# Mutating a minibinder against a DUF3786 protein

The target is a DUF3786 domain-containing protein from unclassified Euryarchaeota.

Target sequence: MGEDRWLAGAFEKVKEALSHRDVSTIASGSGGALEDGSIRLRVLNRIALISTEGWSVVWQDGGEPDPDMKVVLLHYLLGAPGRLDGTLISYRDVEGGSLYYSVFHQRAIAPMVNMFENDPAALDRSAIALGGARVQRGDMSFDFLFFPFLLVNISFWKGDEEVPTTGNILFDASAARALRAEDLAHLSGDFVRYLRRGKM

Starting binder: MKLKDLTYVQKEIVKIFAWGRSPKQAFEIINPYLEEEGMSKVPLEEVERVDKLYEEELKGKTSSEVREILKSL

This is the structural model for those sequences.
């Protein structure tokens, strides 16, 4: 499994770092709410509950995120971006993004464009079901608050006989303050899986 | 090979390993990147040499820790 090295020790390291931080500051910087020793954080159309005593992560409505999403969420908390910047950046603009772009493209861009090409109506329904807000960009586009201070935009341009269909995933610049290229590649791959299923 | 002697390209390969990629995957990631940057591609054997160093010297470190080590070199 290609992610074994990335996950090795990742939970323990990020949990240790979080344990040295002020919990109230983590909550406010993430856009979450501190309640009874847990942070409540919106993640797309679900609520994550994060214990501040052990940094365990569960969904409020049952179950828990996949291990890579838990690590991304904890890195986001540690990053505590504090606000959205209001400016979109590309994956390549993030540290390590040019180096790792082929993985991001293969995991997220390519399959997402394929979904639009094959069944744009189904993709539209999935985007709405995940809490996407329609925006004017290309032929179809949505903004998502993946986390309260991490916005993801997806946009599509329908091709024709001479020009292929294209699409992109962009991030609010706050993503570069909170997360790194590997985090965003995991997040984006998971996000595209959610779009395919129509749910988290 | 020693960490202090890593070339620019070898450091980039180390970053890919810190992201959890196998040597074959790292080979497939690094070469399109190098081509885009106008640099010479590397053979799989070179990537495997860097992997051996990674496993000996950097095993168990997070990607953030590896980046800080590389910056200090």

All structures and effects on binding here are computed, not measured, and reflect how a predictive model judges the interface.

## 1. E12V, K15L and R67Y

What happens when three charged residues of the starting binder, the first baseline, are replaced through E12V, K15L and R67Y?

The mutant ranks worse and is dropped. The binder's Arg67, in helix 4, forms a salt bridge with target Glu182, whereas Tyr67 lies against target Glu95, Gly96 and Leu99. In binder helix 1, position 12 moves from target Leu99 to Tyr100, and Leu15 reaches target Gly96 as well as Leu99. The whole binder sits differently, so these new contacts belong to another arrangement, and no single mutation can be blamed.

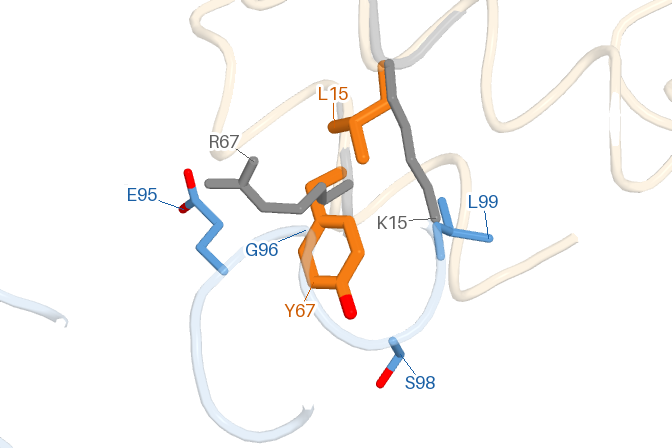
R67Y and K15L near target Glu95, Gly96 and Leu99, with the old binder laid onto the new pose, old side chains gray, new ones orange and target residues blue. Dashes in these pictures mark polar contacts in a single prediction; the description keeps to bonds found in a majority of the models.

## 2. K15L and R67E

How does K15L fare alongside the charge reversal R67E?

Predicted affinity is about the same, and the baseline stays. The binder's Leu15 rests on target Leu99 as the lysine does. Binder Glu67 pairs with target Arg180 but sits near the negative Glu182, the reverse of the arginine's situation, so one attraction and one repulsion may simply trade places. Binder Phe17 also gains contact with target Arg5.

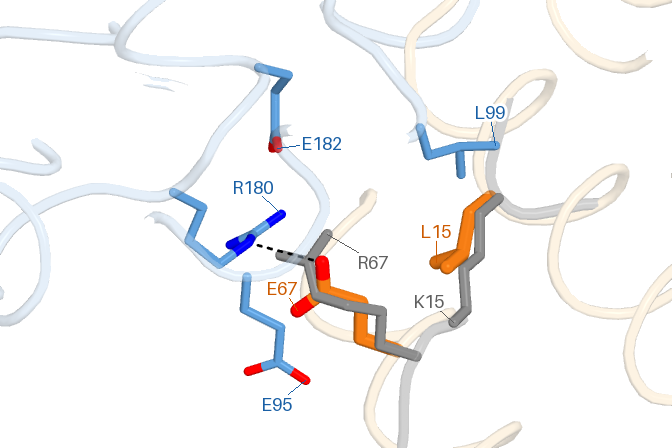
R67E and K15L with target Glu95, Leu99, Arg180 and Glu182.

## 3. E12Q, I29S and D51Y

What do E12Q, I29S and D51Y, one in each of the binder's first three helices, do together?

They come out far behind in the prediction and are discarded. In the baseline, binder Glu12 and Ile29 lie against target Leu99 and Val103 respectively, and binder Asp51 pairs with target Arg5. Serine offers less nonpolar surface and tyrosine lacks the negative charge, so either change could hurt. The mutant cannot be placed reliably, which leaves its contacts unknown.

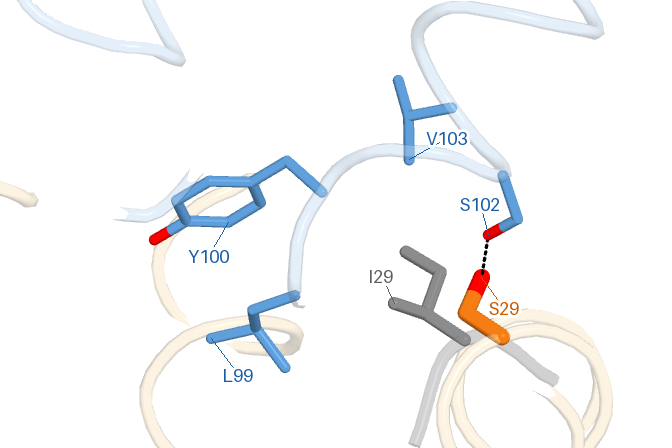
I29S with target Leu99, Tyr100, Ser102 and Val103.

## 4. E12L and I29K

Suppose E12L removes a charge from helix 1 while I29K adds one to helix 2: what follows?

The modelled interaction gets much weaker, and neither mutation is kept. Leucine at binder position 12 looks compatible with target Leu99, but Lys29 would bring a charge toward the nonpolar target Val103. That mismatch is only a possible cause, since two residues change and the binder's placement is uncertain.

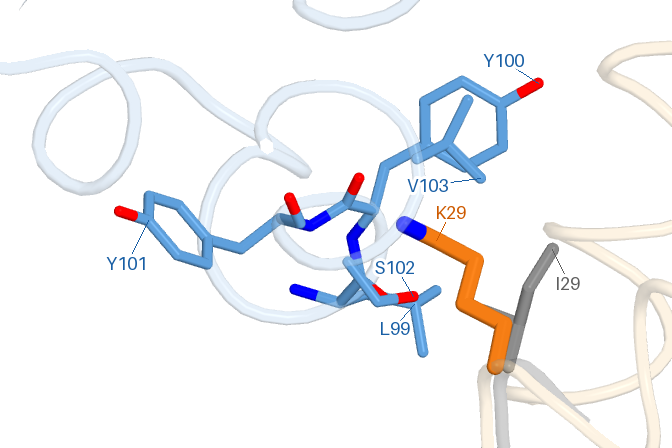
I29K near target Tyr100 and Val103, with the mutant laid onto the earlier design's pose.

## 5. E55D

Does it matter if E55D shortens an acidic side chain in helix 3?

The ranking hardly moves, so the baseline keeps Glu55. Both glutamate and aspartate form a salt bridge with target Arg5, whose long, flexible side chain can probably accommodate the difference in reach.

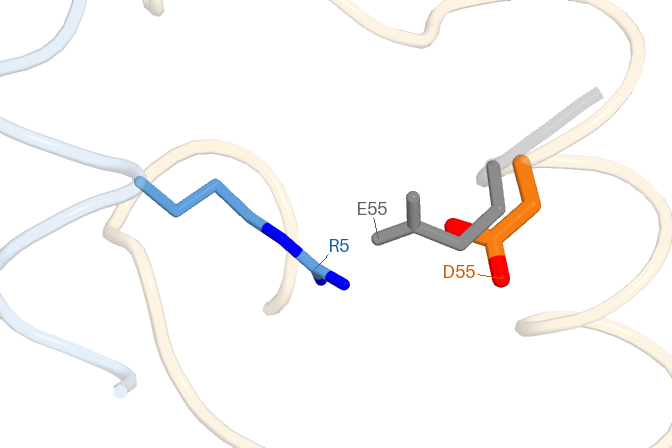
E55D beside target Arg5.

## 6. W19F and R67D

What comes of combining a smaller aromatic ring, W19F, with a short acid, R67D?

This mutant ranks far better and becomes the baseline. In binder helix 1, Trp19 touches target Gly96, Leu99, Tyr100 and Glu182, with a hydrogen bond to the last. Phe19 retains only the packing against Tyr100 and Glu182. Binder Asp67 forms a salt bridge with target Arg180, replacing a like-charge encounter, although it gives up the bridge to Glu182 and approaches the negative target Glu95.

Elsewhere, binder Gly60 and Ser63 gain hydrogen bonds to target Lys13 and Arg180 respectively, and binder Lys71 pairs with target Glu95, while binder Tyr54 loses its packing against target Arg5. The two mutations may let helix 4 settle more favorably, but their shares cannot be separated. The Arg180 bridge alone is a doubtful explanation, because mutant 2 makes it too.

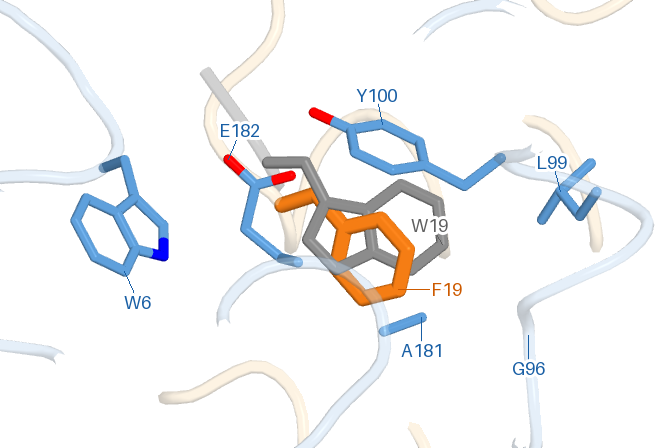
W19F among target Trp6, Gly96, Leu99, Tyr100 and Glu182.

## 7. S22G

What is the effect of S22G, in the loop between binder helices 1 and 2?

It is expected to help, and it joins the baseline. Serine and glycine both merely graze target Arg5, so the contacts do not explain the gain. Glycine permits backbone angles that other residues find costly, which might ease this turn.

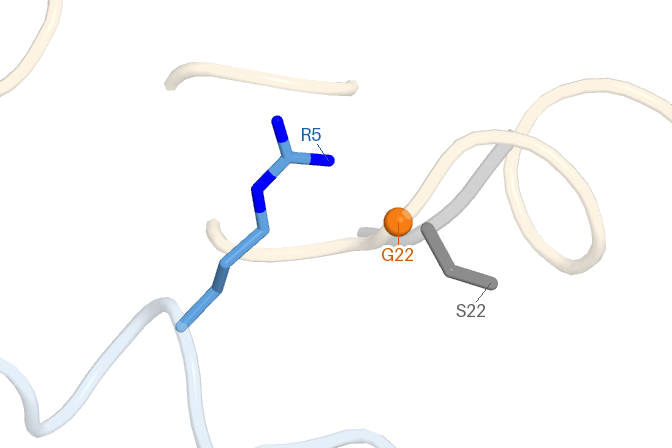
S22G beside target Arg5.

## 8. P32A

How does the binder respond to P32A, within helix 2?

Predicted affinity is higher, and Ala32 is carried forward. The proline has no consistent contact with the target, and the alanine only brushes target Ser102. The benefit may lie within the binder, since alanine favors helices and supplies the backbone hydrogen-bond donor that proline lacks.

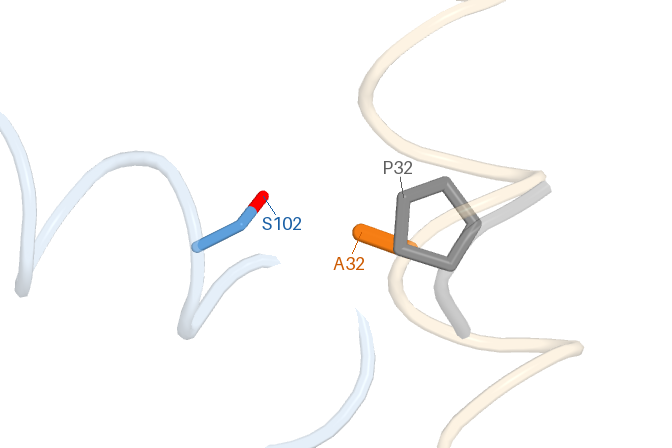
P32A beside target Ser102.

## 9. G20E and Y54K

What if G20E and Y54K add charges to the binder's first loop and helix 3?

The pair ranks far worse and is rejected. In the baseline, binder Gly20 hydrogen-bonds backbone to backbone with target Arg5 and Trp6, while binder Tyr54 scarcely reaches Arg5. Such a close approach may leave no room for a glutamate side chain. No dependable arrangement emerges for the mutant, however, and Y54K may contribute.

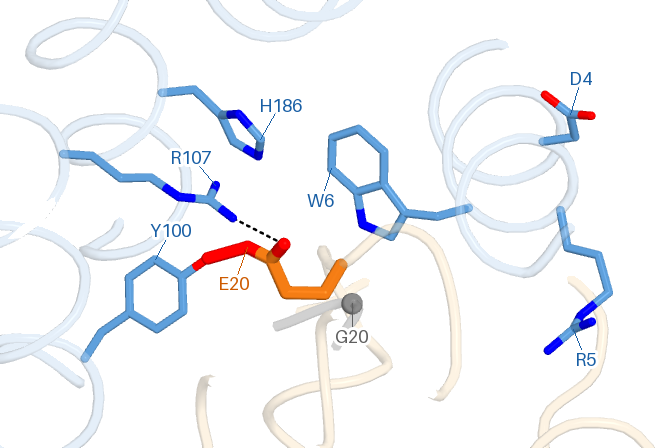
G20E with target Asp4, Arg5, Trp6 and Tyr100.

## 10. R21F, G22D and I29V

Where do the loop mutations R21F and G22D lead when joined by I29V?

They lead to a much weaker modelled interaction, and the baseline stands. Binder position 21 shifts from target Tyr100 to Val103, and binder Val29 keeps Val103 but loses the isoleucine's contact with Tyr100. Binder position 22 now skims target Met1 and Gly2 instead of Glu3 and Arg5.

Although binder Phe19 gains target His186, the hydrogen bonds from binder Gly20 to target Arg5 and from binder Ser63 to target Arg180 disappear. Poorer coverage of Tyr100 and a displaced loop are both plausible costs.

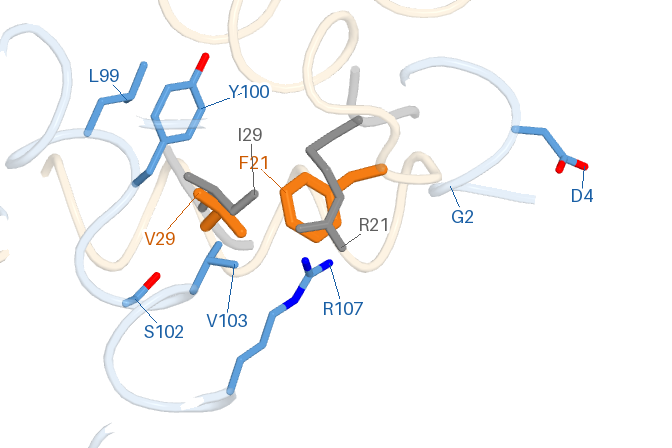
R21F and I29V with target Gly2, Tyr100, Val103 and Arg107.

## 11. D51M

What does D51M, a nonpolar replacement in helix 3, do on its own?

It is expected to hurt badly and is not kept. The binder's Asp51 forms a salt bridge with target Arg5, whereas methionine finds no lasting partner. Backbone hydrogen bonds from binder Gly20 to target Arg5 and from binder Gly60 to target Lys13 also vanish, and a new bridge between binder Arg21 and target Glu3 does not compensate. The aspartate probably holds Arg5 in a position that supports the surrounding interface.

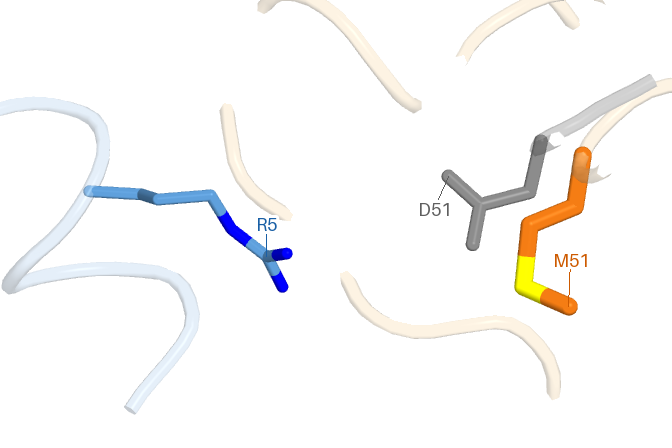
D51M beside target Arg5.

## 12. P23D and I29L

How do two mutations in helix 2, P23D and I29L, compare with the baseline?

They fall far behind it in the prediction and are set aside. Binder Pro23 makes no regular target contact, while binder Ile29 nestles against target Tyr100 and Val103. Leucine's different branching may fit that surface poorly, or the proline may shape the start of the helix. With the mutant's position unresolved, contacts cannot settle the question.

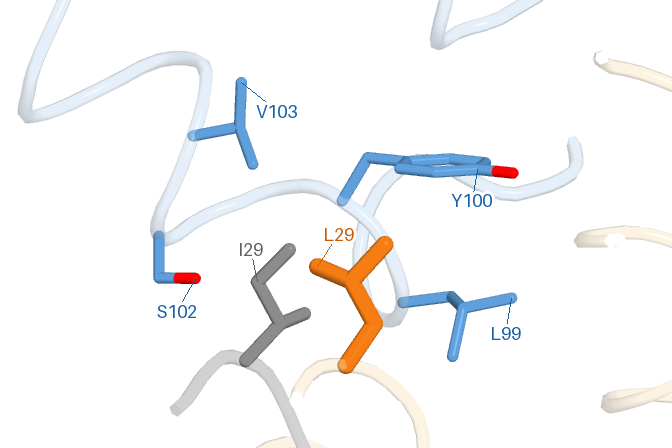
I29L with target Leu99, Tyr100, Ser102 and Val103.

## 13. R21I and G60Y

What happens when R21I and G60Y put hydrophobic side chains into two binder loops?

Predicted affinity is much lower, so the baseline is unchanged. Binder Ile21 still touches target Tyr100 and removes a positive charge near target Arg107. Binder Tyr60, however, loses the glycine's backbone hydrogen bond to target Lys13 and only grazes target Ala8. At target Arg5, binder Tyr54 regains contact but binder Gly20 loses its bond. The lost backbone bonds may outweigh any relief from repulsion.

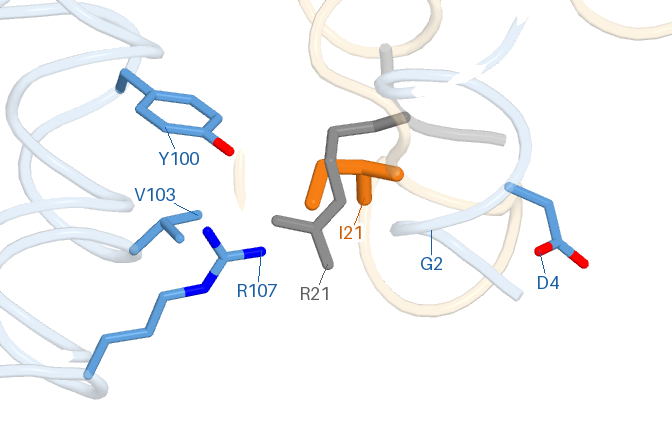
R21I with target Tyr100, Val103 and Arg107.

## 14. E12N, F17S and F19L

What results from reworking helix 1 with E12N, F17S and F19L?

The mutant ranks far worse and is dropped. Locally, little seems lost: binder Asn12 still meets target Leu99, and binder Leu19 still meets target Tyr100 and Glu182. Binder Ser17 even makes a backbone hydrogen bond with target Arg5, which Phe17 hardly reaches.

Elsewhere, the binder's Gly20, Arg21 and Ser63 lose their respective contacts with target Arg5, Tyr100 and Arg180. One or both phenylalanines may therefore help position other parts of the binder, though no mutation is isolated here.

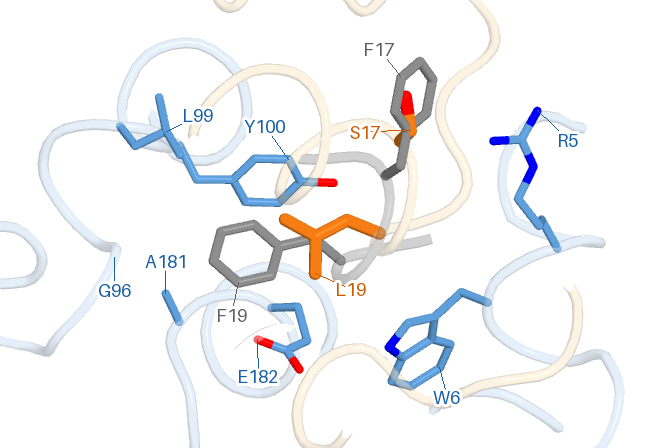
F19L and F17S with target Arg5, Trp6, Tyr100 and Glu182.

## 15. R21D, Y33F and E36Q

How does the charge reversal R21D fare together with Y33F and E36Q in helix 2?

The trio comes out ahead in the prediction and forms the new baseline. Binder Asp21 keeps contact with target Tyr100, adds a hydrogen bond to it and removes the like charge near target Arg107. Binder Phe33 covers target Ser98 and Leu99 as the tyrosine does, suggesting that the hydroxyl is dispensable. Binder Gln36 replaces a salt bridge to target Arg92 with a hydrogen bond. Position 21 offers the most obvious explanation, but the credit belongs to the set.

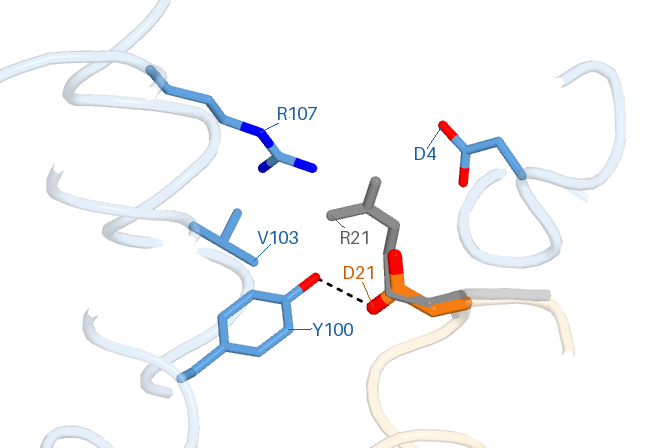
R21D with target Asp4, Tyr100, Val103 and Arg107.

## 16. E12V, D21G and E55Q

What if E12V, D21G and E55Q remove three acids from the binder?

The modelled interaction gets far weaker, and all three acids stay. In the baseline, the binder's Glu12 lies against target Leu99, its Asp21 bonds to target Tyr100, and its Glu55 pairs with target Arg5. Glycine cannot make a side-chain hydrogen bond and glutamine cannot form a salt bridge. Either could matter, but the prediction yields no trustworthy placement in which to check.

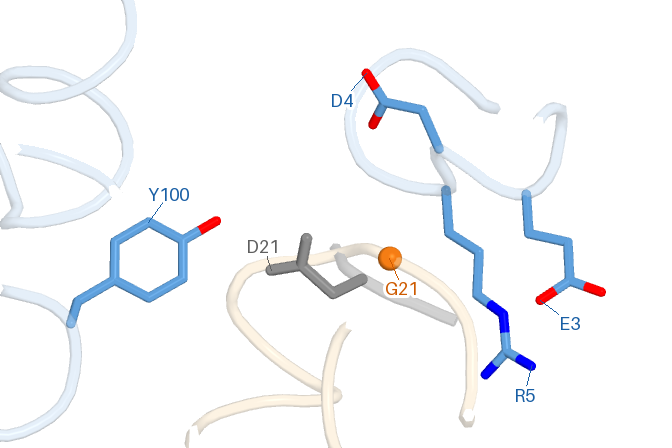
D21G near target Glu3, Asp4, Arg5 and Tyr100, with the mutant laid onto the earlier design's pose.

## 17. D21S

What changes when D21S alone puts a small, neutral polar residue in the loop?

Predicted affinity is lower, and the baseline retains Asp21. Binder Ser21 makes a backbone hydrogen bond with target Arg5 but loses both the packing and the hydrogen bond with target Tyr100. This suggests that engaging Tyr100 is worth more at this position than the new bond.

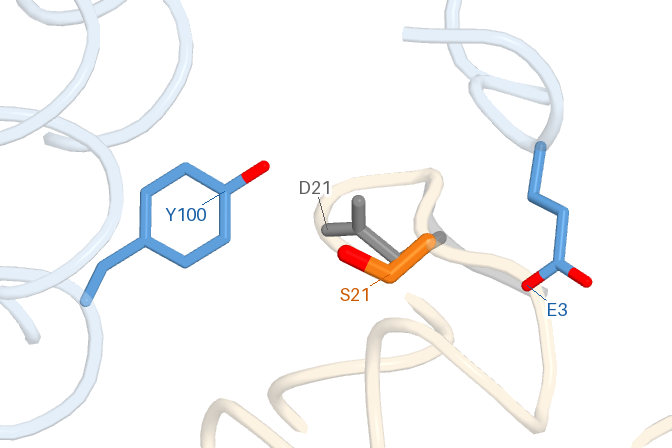
D21S with target Glu3 and Tyr100.

## What this target wants from a binder

The best design overall is mutant 15, which carries W19F, R21D, S22G, P32A, Y33F, E36Q and R67D. It ranks far better than the start, and its interface is predicted with confidence.

Final binder: MKLKDLTYVQKEIVKIFAFGDGPKQAFEIINAFLEQEGMSKVPLEEVERVDKLYEEELKGKTSSEVDEILKSL

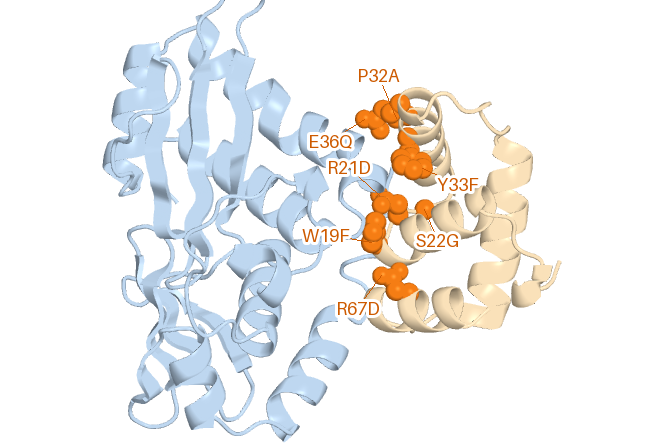
The whole final complex, with the target pale blue, the binder pale orange and side chains that differ from the start as orange spheres.

The predictions favor nonpolar cover for target Leu99, Tyr100 and Val103. The binder's Ile16 and Phe33 meet Leu99, as do its Glu12 and Lys15, presumably through their carbon chains. Binder Phe19 sets an aromatic ring against Tyr100, and binder Ile29 spans Tyr100 and Val103. Every mutant that replaces binder Glu12 or Ile29 ranks lower, though always with other mutations present.

Around this patch, the predictions favor well-placed acids and polar groups. The binder's Asp51 and Glu55 pair with target Arg5; methionine at 51 is very costly, while either acid serves at 55. Binder Asp21 bonds to target Tyr100 and outranks serine, and binder Gln36 bonds to target Arg92. In helix 4, the binder's Ser63, Ser64 and Asp67 gather around target Arg180, Ser63 also bonds to target Glu182, and binder Lys71 pairs with target Glu95.

Finally, the predictions favor small residues where the binder's backbone seems to matter. Its Gly22 and Ala32 each help with almost no contact, and its Gly20 and Gly60 make backbone hydrogen bonds to target Trp6 and Lys13 respectively. Larger side chains at binder positions 20 and 60 appear only in combined mutants that rank far worse, so they are best avoided unless tested alone.